The target is an HTH gntR-type domain-containing protein from Dactylosporangium, and the sequence shown may be only one domain of it.

Target sequence: MLTMAPAKYQDVADELRRRIVTRAFPPGSSLPSEHDIAAAFNCKRDTVRAAIAELVREGLLCTARGRTACVRAPLEKSVVILPAGAEVNARPASRPEADAHGWSPGLPVFEISRPGFPPLVYPAEAYTLTTATD

Starting binder sequence: SGKVKEILEKMKELLEKDEEVKEEVKEVVENAEKKRSKLTSKLLVSLFFYGLHQVANKNPELKEIIDEMFATMNQKEAIEFFDALLEELKKMN

Co-folded model of the target and the binder:
Amino acid sequence: MLTMAPAKYQDVADELRRRIVTRAFPPGSSLPSEHDIAAAFNCKRDTVRAAIAELVREGLLCTARGRTACVRAPLEKSVVILPAGAEVNARPASRPEADAHGWSPGLPVFEISRPGFPPLVYPAEAYTLTTATD
Amino acid sequence: SGKVKEILEKMKELLEKDEEVKEEVKEVVENAEKKRSKLTSKLLVSLFFYGLHQVANKNPELKEIIDEMFATMNQKEAIEFFDALLEELKKMN
């Protein structure tokens, strides 16, 4: 990383990843602009875009239109305790579910059902399912 | 039912001693009630439980109540509980 040669996109991605993992870029924080990153690494903005795209695919960064990339905040997942006889299906949320909850269409959910109780639906990204041990 | 009444009393005790939780639960119940006319009974219960779990992230006592509700109630009881809780929240200041 401390070479004088122009950085390849992989070298940029590796250094950004290291800063994310070590919390030099804290969770939820914005990265520097693509222009500033390009200047810091002595590379083209297209190289920075490729590195950011790789880190987005890895789930380390989030992007939004008109904004700089942000470090994905670690999700503190909530726990649902599965009672005996519960069945779980992973599926996209239905349109009525997404509308009622204000979720993005097709958000991945856990559908949890047991005899006599209506199916409960929880975003898979925000919930961990566990059996009763406590 | 007797189960609904038992759990409702646990909930009332929690809400009376914790004003922040009371206000958050009130928002959950009121949001679900506001949408109720456009929801099936099943989706109402799902929306209600999801909202309660979001509040429970910061309150282990509420989490225990929700876990008991899911483990022990049926659909009719869950709706009965929702209606009773809505009424109790109207009585509280």
């Amino acid at each position: 990383m401390l070479t004088m040669a122009p950085a390849k996109y992989q070298d940029v991605a590796d250094e950004l990843r290291r800063r994310i993992v070590t919390r030099a870029f804290p969770p939820g924080s914005s990265l520097p602009s693509e222009h500033d990153i390009a200047a810091a690494f002595n590379c083209k903005r297209d190289t920075v875009r490729a590195a950011i795209a790789e880190l987005v695919r890895e789930g380390l960064l989030c992007t939004a239109r008109g904004r700089t990339a942000c470090v994905r905040a670690p999700l503190e997942k909530s726990v649902v305790i599965l009672p005996a006889g519960a069945e779980v299906n992973a599926r996209p949320a239905s349109r009525p579910e997404a509308d009622a909850h204000g979720w993005s269409p097709g958000l991945p959910v856990f559908e949890i059902s047991r005899p006599g109780f209506p199916p409960l639906v929880y975003p898979a990204e925000a919930y961990t399912l566990t059996t009763a041990t406590d | 039912s007797g189960k609904v009444k038992e759990i409702l009393e646990k909930m009332k005790e929690l809400l009376e001693k914790d004003e922040e939780v009371k206000e958050e639960v009130k928002e959950v119940v009121e949001n679900a009630e506001k949408k109720r006319s456009k929801l099936t009974s099943k989706l109402l219960v799902s929306l209600f439980f999801y909202g309660l779990h979001q509040v429970a992230n910061k309150n282990p006592e509420l989490k225990e109540i929700i876990d008991e509700m899911f483990a022990t109630m049926n659909q009719k009881e869950a709706i009965e509980f929702f209606d009773a809780l809505l009424e109790e929240l109207k009585k509280m200041n």

Structures and outcomes alike are computed here, not measured: they are likely but unverified predictions from a structural model.

The first mutant carries A to S at position 71, in the binder's fourth helix. In the starting design, A71 sits at the edge of the interface and only grazes the target's P83 and R114.

By the model, the mutant is more likely to bind than the starting design, so S71 is carried forward. The new serine grazes the same two target residues. Serine is only slightly larger than alanine and adds a hydroxyl group, but the listed contacts do not explain the gain.

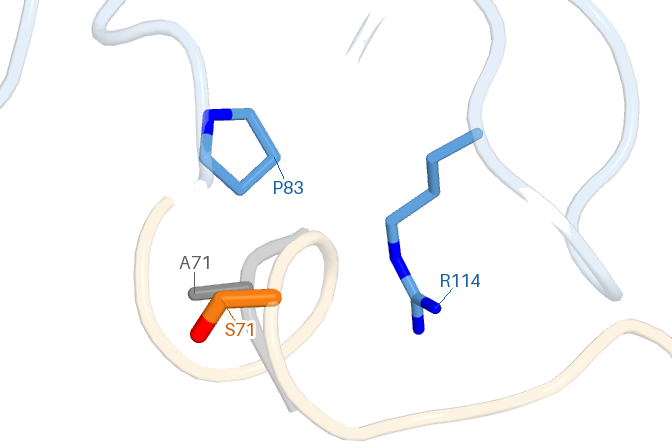
Close-up of A to S at position 71, with the old side chain gray, the new one orange and the target's P83 and R114 blue. These views use one predicted model apiece and draw its polar contacts as dashes; the description keeps to bonds found in a majority of the models.

The next mutant makes two substitutions in the third helix: Y to F at position 50 and N to D at position 57. In the parent, Y50 lies against a mostly aromatic patch of the target made of H101, W103, Y122, P123 and Y127, while N57 hydrogen-bonds to the target's S78.

Predicted affinity is higher than the parent's, and both substitutions are kept. F50 rests on the same five target residues, and D57 still hydrogen-bonds to S78. The only thing phenylalanine gives up is a hydroxyl with no listed hydrogen bond to the target, so leaving it out may suit this greasy patch. Because the two changes arrive together, neither can be given the credit alone.

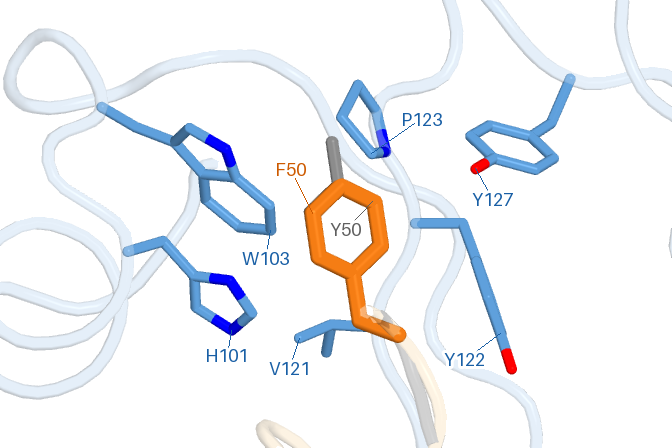
Close-up of Y to F at position 50, with the target's H101, W103, V121, Y122, P123 and Y127.

Three substitutions come together in the next mutant: V to I at position 45 and L to A at position 47, both in the third helix, and N to S at position 74, in a loop. In the parent, V45 packs against the target's F117 and P118, L47 leans on H101, and N74 lightly brushes R114, G116 and F117.

Computed binding goes up again, and all three changes join the parent. I45 keeps its hold on F117 and P118, A47 now makes only light contact with A100 and H101, and S74 brushes the same residues as before. Elsewhere on the binder, L39 comes to rest on A100, and S46 gains a hydrogen bond to H101. One possible reading is that the smaller side chain at 47 makes room for these neighbors, though the trio cannot be separated.

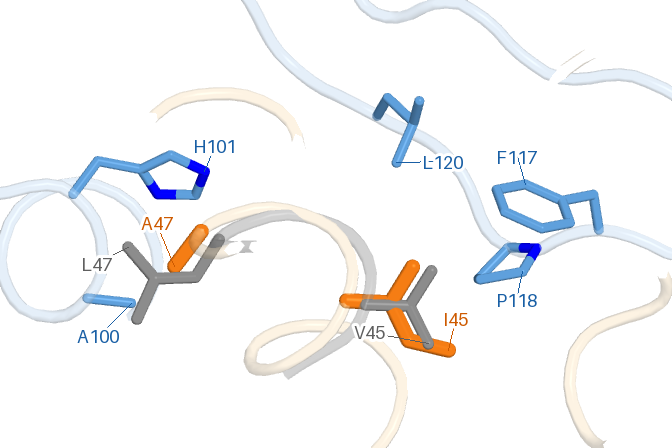
Close-up of V to I at position 45 and L to A at position 47, with the target's A100, H101, F117, P118 and L120.

Next comes K to L at position 63, in the fourth helix. The parent's K63 touches the target's V79 and I81 only lightly.

The mutant is about as likely to bind as the parent, by the model, and the parent stays as it was. L63 settles more firmly on I81, as one might expect of two hydrophobic side chains. That extra contact brings no predicted benefit.

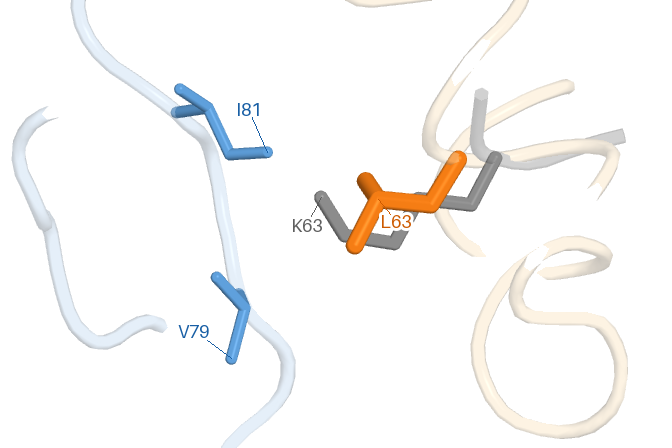
Close-up of K to L at position 63, with the target's V79 and I81.

Another mutant has E to K at position 27, in the second helix, where the parent's glutamate has no lasting contact with the target.

Predicted affinity is essentially unchanged, and the substitution is not carried forward. K27 makes no lasting contact either. Reversing a charge probably matters little at a position this far from the target.

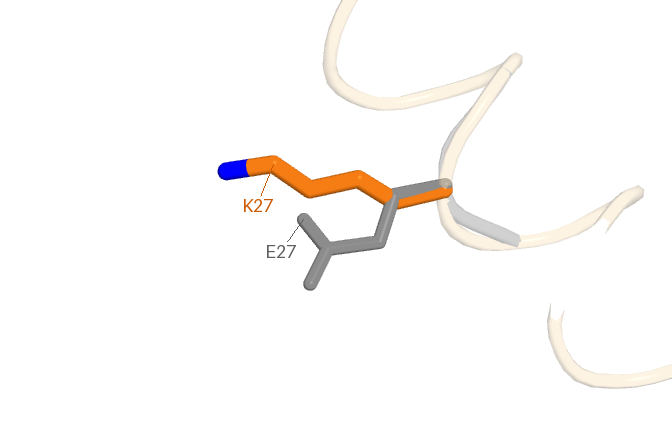
Close-up of E to K at position 27, where no target residue is close enough to be drawn.

The following mutant pairs L to E at position 43 with H to A at position 53, both in the third helix. In the parent, L43 packs against the target's P96, E97 and A100. H53 packs against V80, Y122 and Y127, and also hydrogen-bonds to Y122.

This pair is computed to be strongly unfavorable, and the parent is retained. The model no longer settles on a reliable placement for the binder, so there are no new contacts to interpret. A likely reason is that E43 brings a negative charge close to the target's own E97, while A53 is too small and nonpolar to replace the histidine. How much each change contributes is unknown.

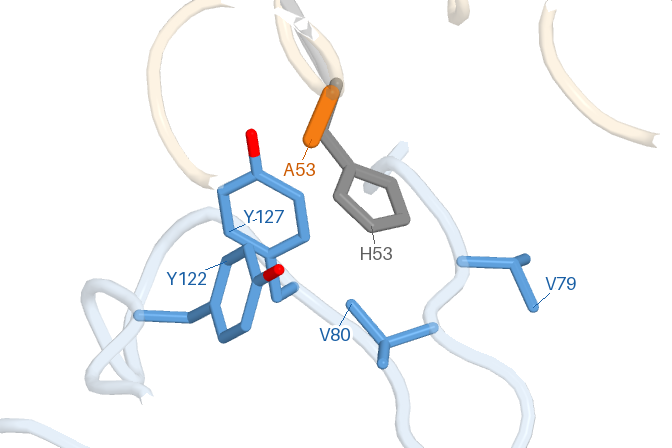
Close-up of H to A at position 53, the mutant laid onto the parent's pose, with the target's V79, V80, Y122 and Y127.

Two leucines enter the third helix in the next mutant: S to L at position 46 and F to L at position 49. The parent's S46 hydrogen-bonds to the target's H101 and to the backbone of V121, and also packs on L120. F49 packs on F117 and L120.

By the model, this mutant is far less likely to bind, and the parent is unchanged. Again no dependable arrangement of the two chains emerges. Leucine's side chain cannot form the hydrogen bonds that serine's does, which may account for part of the loss. The change from F to L may contribute too, but this mutant cannot say.

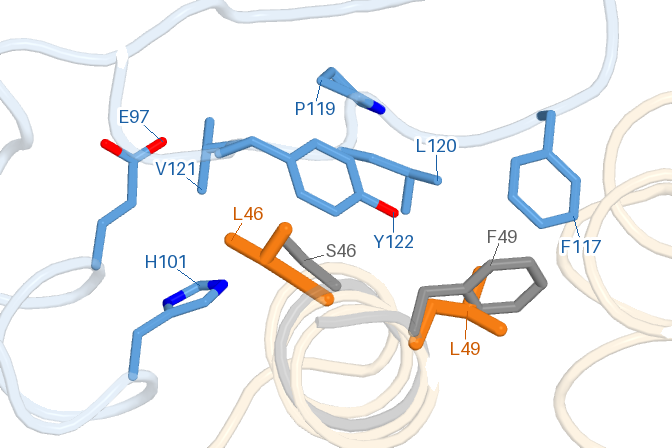
Close-up of S to L at position 46 and F to L at position 49, the mutant laid onto the parent's pose, with the target's E97, H101, F117, P119, L120, V121 and Y122.

In the fourth helix, the next mutant combines K to F at position 63 with F to L at position 70. K63 has its light touch on V79 and I81. F70 is more deeply engaged: its side chain packs against the target's P83, I112, F117 and L120, and its backbone hydrogen-bonds to R114.

Computed binding goes down, plainly though not drastically, and the parent stands. F63 packs on both V79 and I81, but L70 keeps only P83 and F117, along with the backbone hydrogen bond. Leucine is smaller than phenylalanine and lacks its ring, so it may fill this hydrophobic pocket less well. Since K63F is not tested alone, that remains an inference.

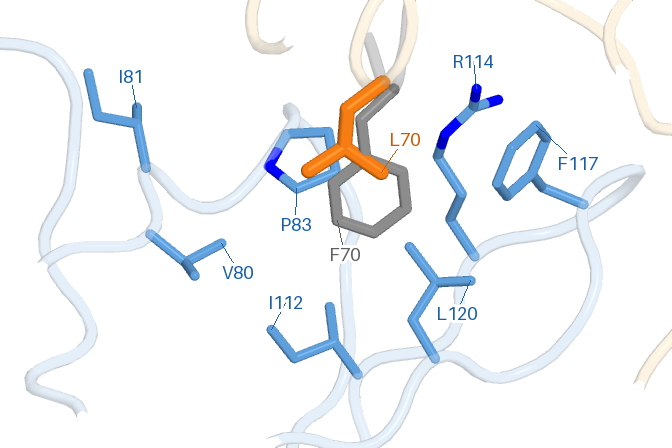
Close-up of F to L at position 70, with the target's V80, I81, P83, I112, R114, F117 and L120.

K to E at position 42, in the third helix, is next. The parent's K42 lies against the target's P118.

Predicted affinity barely moves, and the parent keeps its lysine. E42 packs on P118 just as K42 does. Proline carries no charge, so it probably has little preference between a positive and a negative side chain.

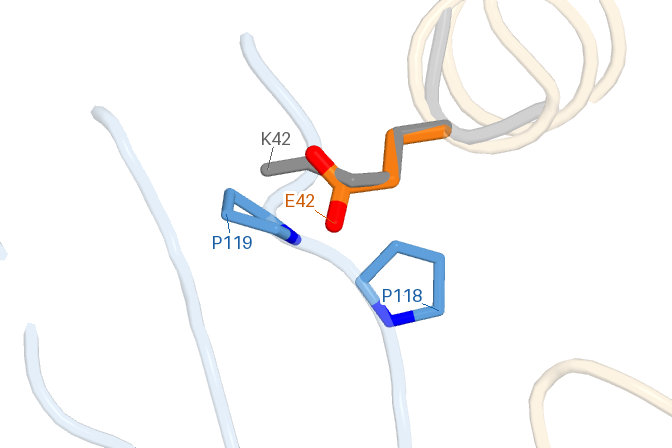
Close-up of K to E at position 42, with the target's P118 and P119.

The next mutant joins A to S at position 47, in the third helix, with F to Q at position 70, in the fourth. A47 lightly touches the target's A100 and H101, and F70 is the phenylalanine packed against P83, I112, F117 and L120.

The combination is computed to be highly unfavorable, and neither change is adopted. S47 touches what A47 touched. Q70 holds on to P83 and L120 but loses I112 and F117, while its backbone still hydrogen-bonds to R114. K63 gains a hydrogen bond to the backbone of V79, yet S46 loses both its packing on L120 and its hydrogen bond to the backbone of V121. A polar glutamine is probably a poor match for such hydrophobic surroundings, although the serine at 47 may also play a part.

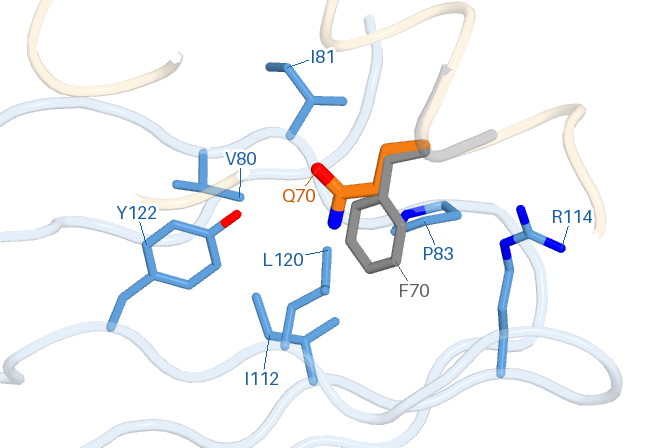
Close-up of F to Q at position 70, with the target's V80, I81, P83, I112, R114, L120 and Y122.

A single substitution follows in the second helix: K to I at position 35. The parent's K35 reaches the target with its side chain and hydrogen-bonds to the backbone of A100.

Predicted affinity decreases sharply, and the lysine stays in the parent. The model finds no trustworthy placement for this mutant. Isoleucine's side chain cannot make a hydrogen bond, so losing the link to A100 is the likely cause.

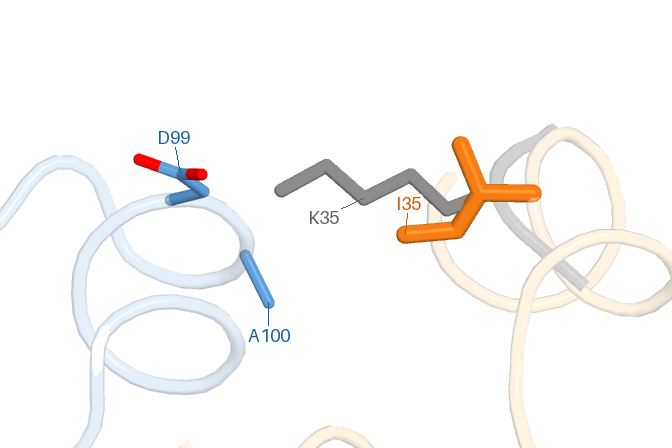
Close-up of K to I at position 35, with the target's D99 and A100.

Position 47 returns alone in the next mutant, as A to D. In the parent, this alanine makes light contact with the target's A100 and H101.

The mutant is far less likely to bind, by the model, and A47 is retained. This happens even though D47 hydrogen-bonds to H101 and packs on it, and K63 gains a hydrogen bond to the backbone of V79. In exchange, L39 no longer rests on A100, and S46 loses its own hydrogen bond to H101. A larger, charged side chain may disturb its neighbors more than its new bond repays.

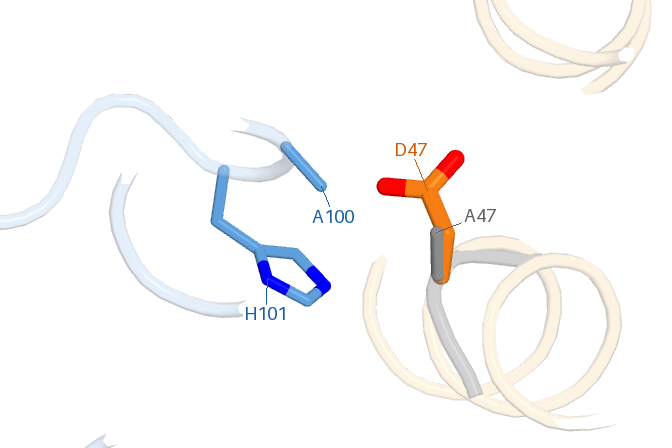
Close-up of A to D at position 47, with the target's A100 and H101.

Next is D to N at position 18, in a loop of the binder. The parent's D18 has no lasting contact with the target.

Computed binding is about level with the parent's, and the parent is left as it is. N18 does not engage the target either. Removing a negative charge here probably has little effect because the target is not close by.

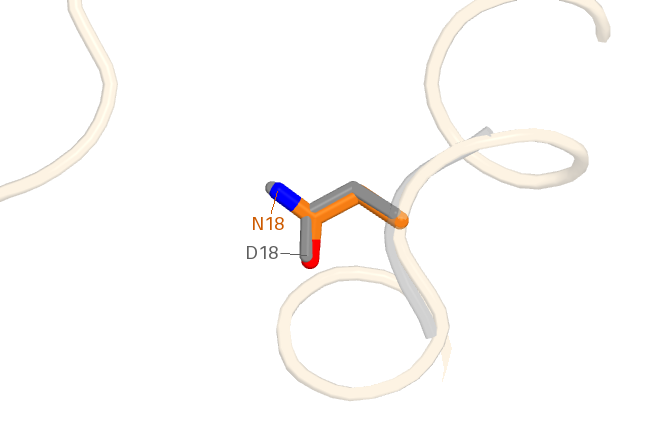
Close-up of D to N at position 18, where no target residue is close enough to be drawn.

Three substitutions make up the following mutant: P to E at position 60 and K to L at position 63, both in the fourth helix, and Q to H at position 75, in the fifth. P60 has no lasting contact with the target, and K63 only brushes V79 and I81. Q75 packs on P118, and its backbone hydrogen-bonds to the backbone of G116.

Predicted affinity is much lower, and the parent remains in place. The model gives no firm arrangement to examine. K63L on its own is computed to be neutral, so suspicion falls on P60E, Q75H or the combination. The contacts do not show which.

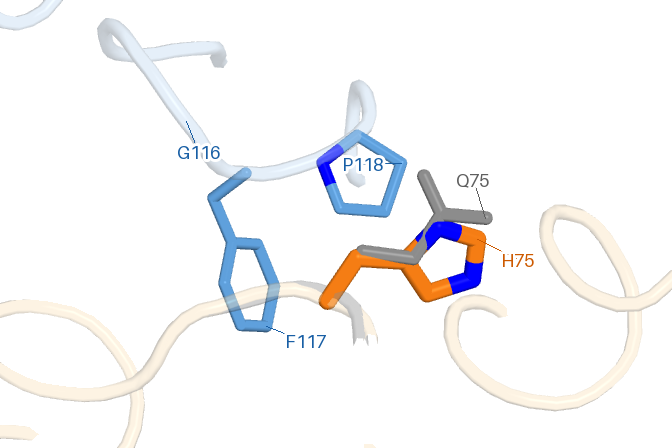
Close-up of Q to H at position 75, with the target's G116, F117 and P118.

The next mutant brings L to M at position 43 and S to P at position 46, in the third helix, together with S to L at position 71, in the fourth. L43 packs on the target's P96, E97 and A100, S46 hydrogen-bonds to H101 and to the backbone of V121 while packing on L120, and S71 grazes P83 and R114.

This trio is computed to be very unfavorable, and none of it is kept. The binder sits differently on the target: M43 has no lasting contact, P46 only skims G116 and P118, and L71 packs on V80 and L120. Proline's side chain cannot replace serine's hydrogen bonds, which may help explain the shift, but the three changes are not separated.

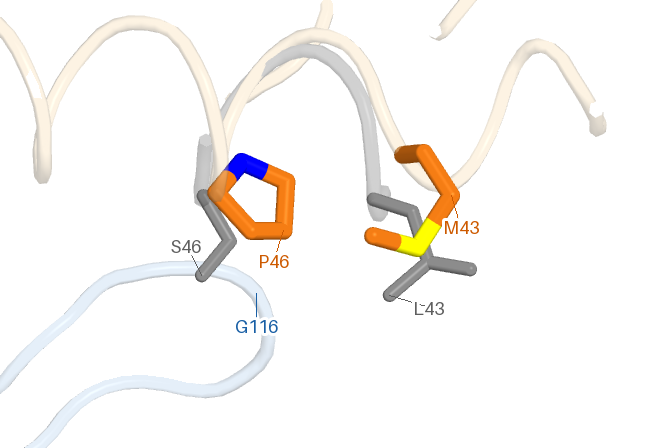
Close-up of S to P at position 46 and L to M at position 43, the old binder laid onto the new pose, with the target's G116.

Position 46 is then changed by itself, S to V. The parent's serine has the same role as before: hydrogen bonds to H101 and the backbone of V121, and packing on L120.

Predicted affinity drops by a large margin, and S46 stays. No credible bound arrangement comes out of the model. Valine is not much larger than serine but has no polar group, so the missing hydrogen bonds are the likely problem. Here the loss belongs to position 46 alone.

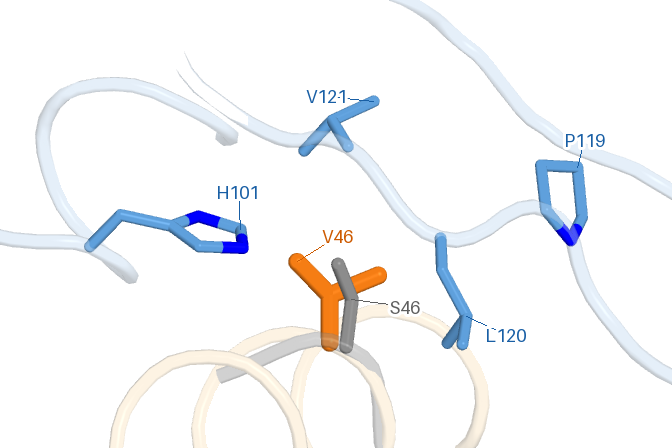
Close-up of S to V at position 46, the mutant laid onto the parent's pose, with the target's H101, P119, L120 and V121.

H to K at position 53 is also tried alone. The parent's H53 packs on V80, Y122 and Y127 and hydrogen-bonds to Y122.

By the model, the mutant is less likely to bind, a plain loss but not among the largest, and the histidine is kept. K53 still packs on Y122 and Y127 and gains a hydrogen bond to the backbone of V79, but it gives up V80 and the hydrogen bond to Y122. S46 also loses L120 and the backbone of V121. Lysine has no aromatic ring, which may make it a weaker partner for the two tyrosines.

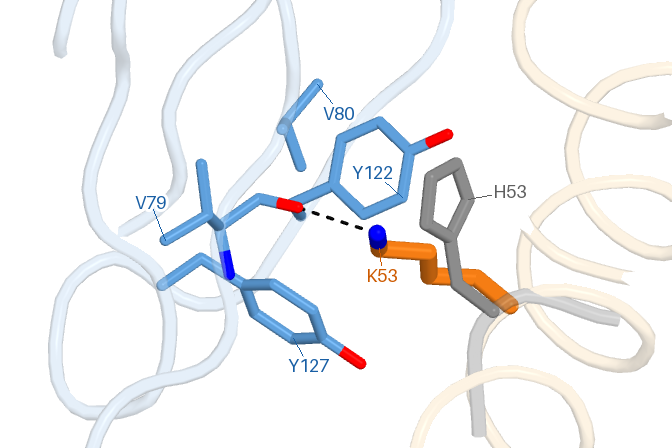
Close-up of H to K at position 53, with the target's V79, V80, Y122 and Y127.

The last mutant has M to W at position 69, in the fourth helix. The parent's M69 lightly touches the target's R114 and F117.

Computed binding falls steeply, and the parent keeps M69. W69 makes no lasting contact, while its neighbors rearrange. K42 moves from P118 to P119, A47 packs on H101, and F49 gains Y122, but I45 loses F117 and S46 loses L120. Tryptophan is much bulkier than methionine, so it may push the helices out of their preferred fit.

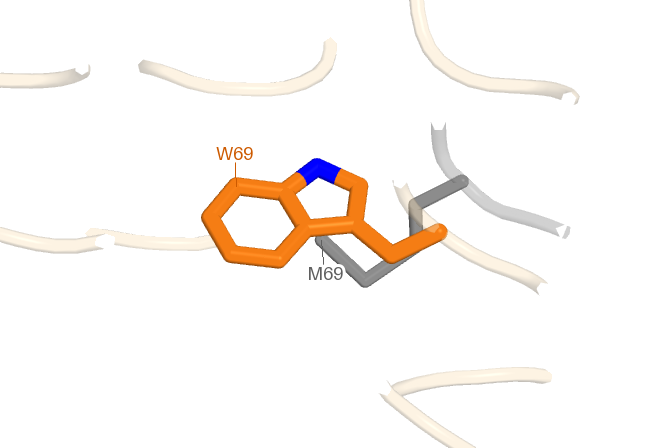
Close-up of M to W at position 69, where no target residue is close enough to be drawn.

The best design overall is therefore the parent that has stood since V45I, L47A and N74S were added to A71S, Y50F and N57D. It is predicted to bind far better than the starting design.

Final binder sequence: SGKVKEILEKMKELLEKDEEVKEEVKEVVENAEKKRSKLTSKLLISAFFFGLHQVADKNPELKEIIDEMFSTMSQKEAIEFFDALLEELKKMN

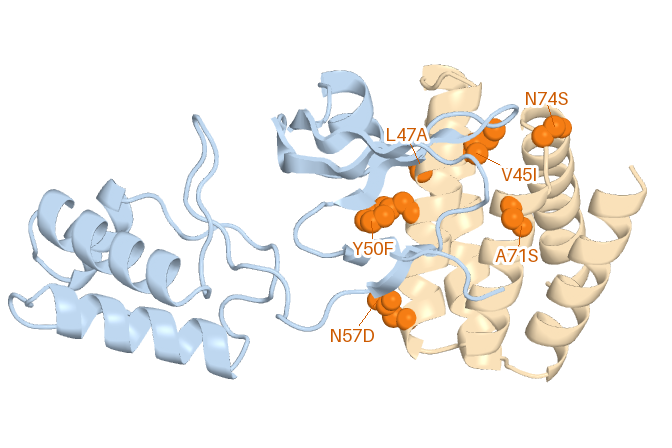
The whole final complex, with the target pale blue, the binder pale orange and the side chains that differ from the start shown as orange spheres.

What this target wants from a binder, as far as the predictions go, is a third helix with a precise mix of polar and hydrophobic side chains, supported by the second and fourth helices. The clearest demand is at position 46, where a small side chain able to hydrogen-bond, serine, reaches H101 and the backbone of V121. Valine alone is predicted to be very costly there, and the mutants with leucine or proline, though they carry other changes, agree. Position 35 favors lysine, whose side chain reaches the backbone of A100, over isoleucine.

Position 53 favors histidine, which combines an aromatic ring with a hydrogen bond to Y122. Lysine alone is predicted to be worse, and alanine fares badly in company with L43E. Position 47 seems to favor something small and uncharged: aspartate is heavily penalized despite its new bond to H101, whereas alanine arrives in a favorable trio.

The hydrophobic positions are supported less directly. Phenylalanine at 70 looks well matched to P83, I112, F117 and L120, since both leucine and glutamine there come with losses, each alongside another change. Phenylalanine at 50 suits the patch around W103 and Y122, and isoleucine at 45 suits F117 and P118, but both arrived with other substitutions. Leucine at 43 and phenylalanine at 49 are reasonable to keep, though neither has been tested alone.

Other positions leave more freedom. Lysine and glutamate are predicted to be equivalent at 42, as are lysine and leucine at 63, and single changes at 18 and 27, away from the target, hardly matter. The predictions advise against removing the hydrogen-bonding side chains at 46 and 35, putting a charge at 47, or forcing a bulky tryptophan into 69. They also suggest that a new contact is not a benefit in itself: it has to come without disturbing the contacts already in place.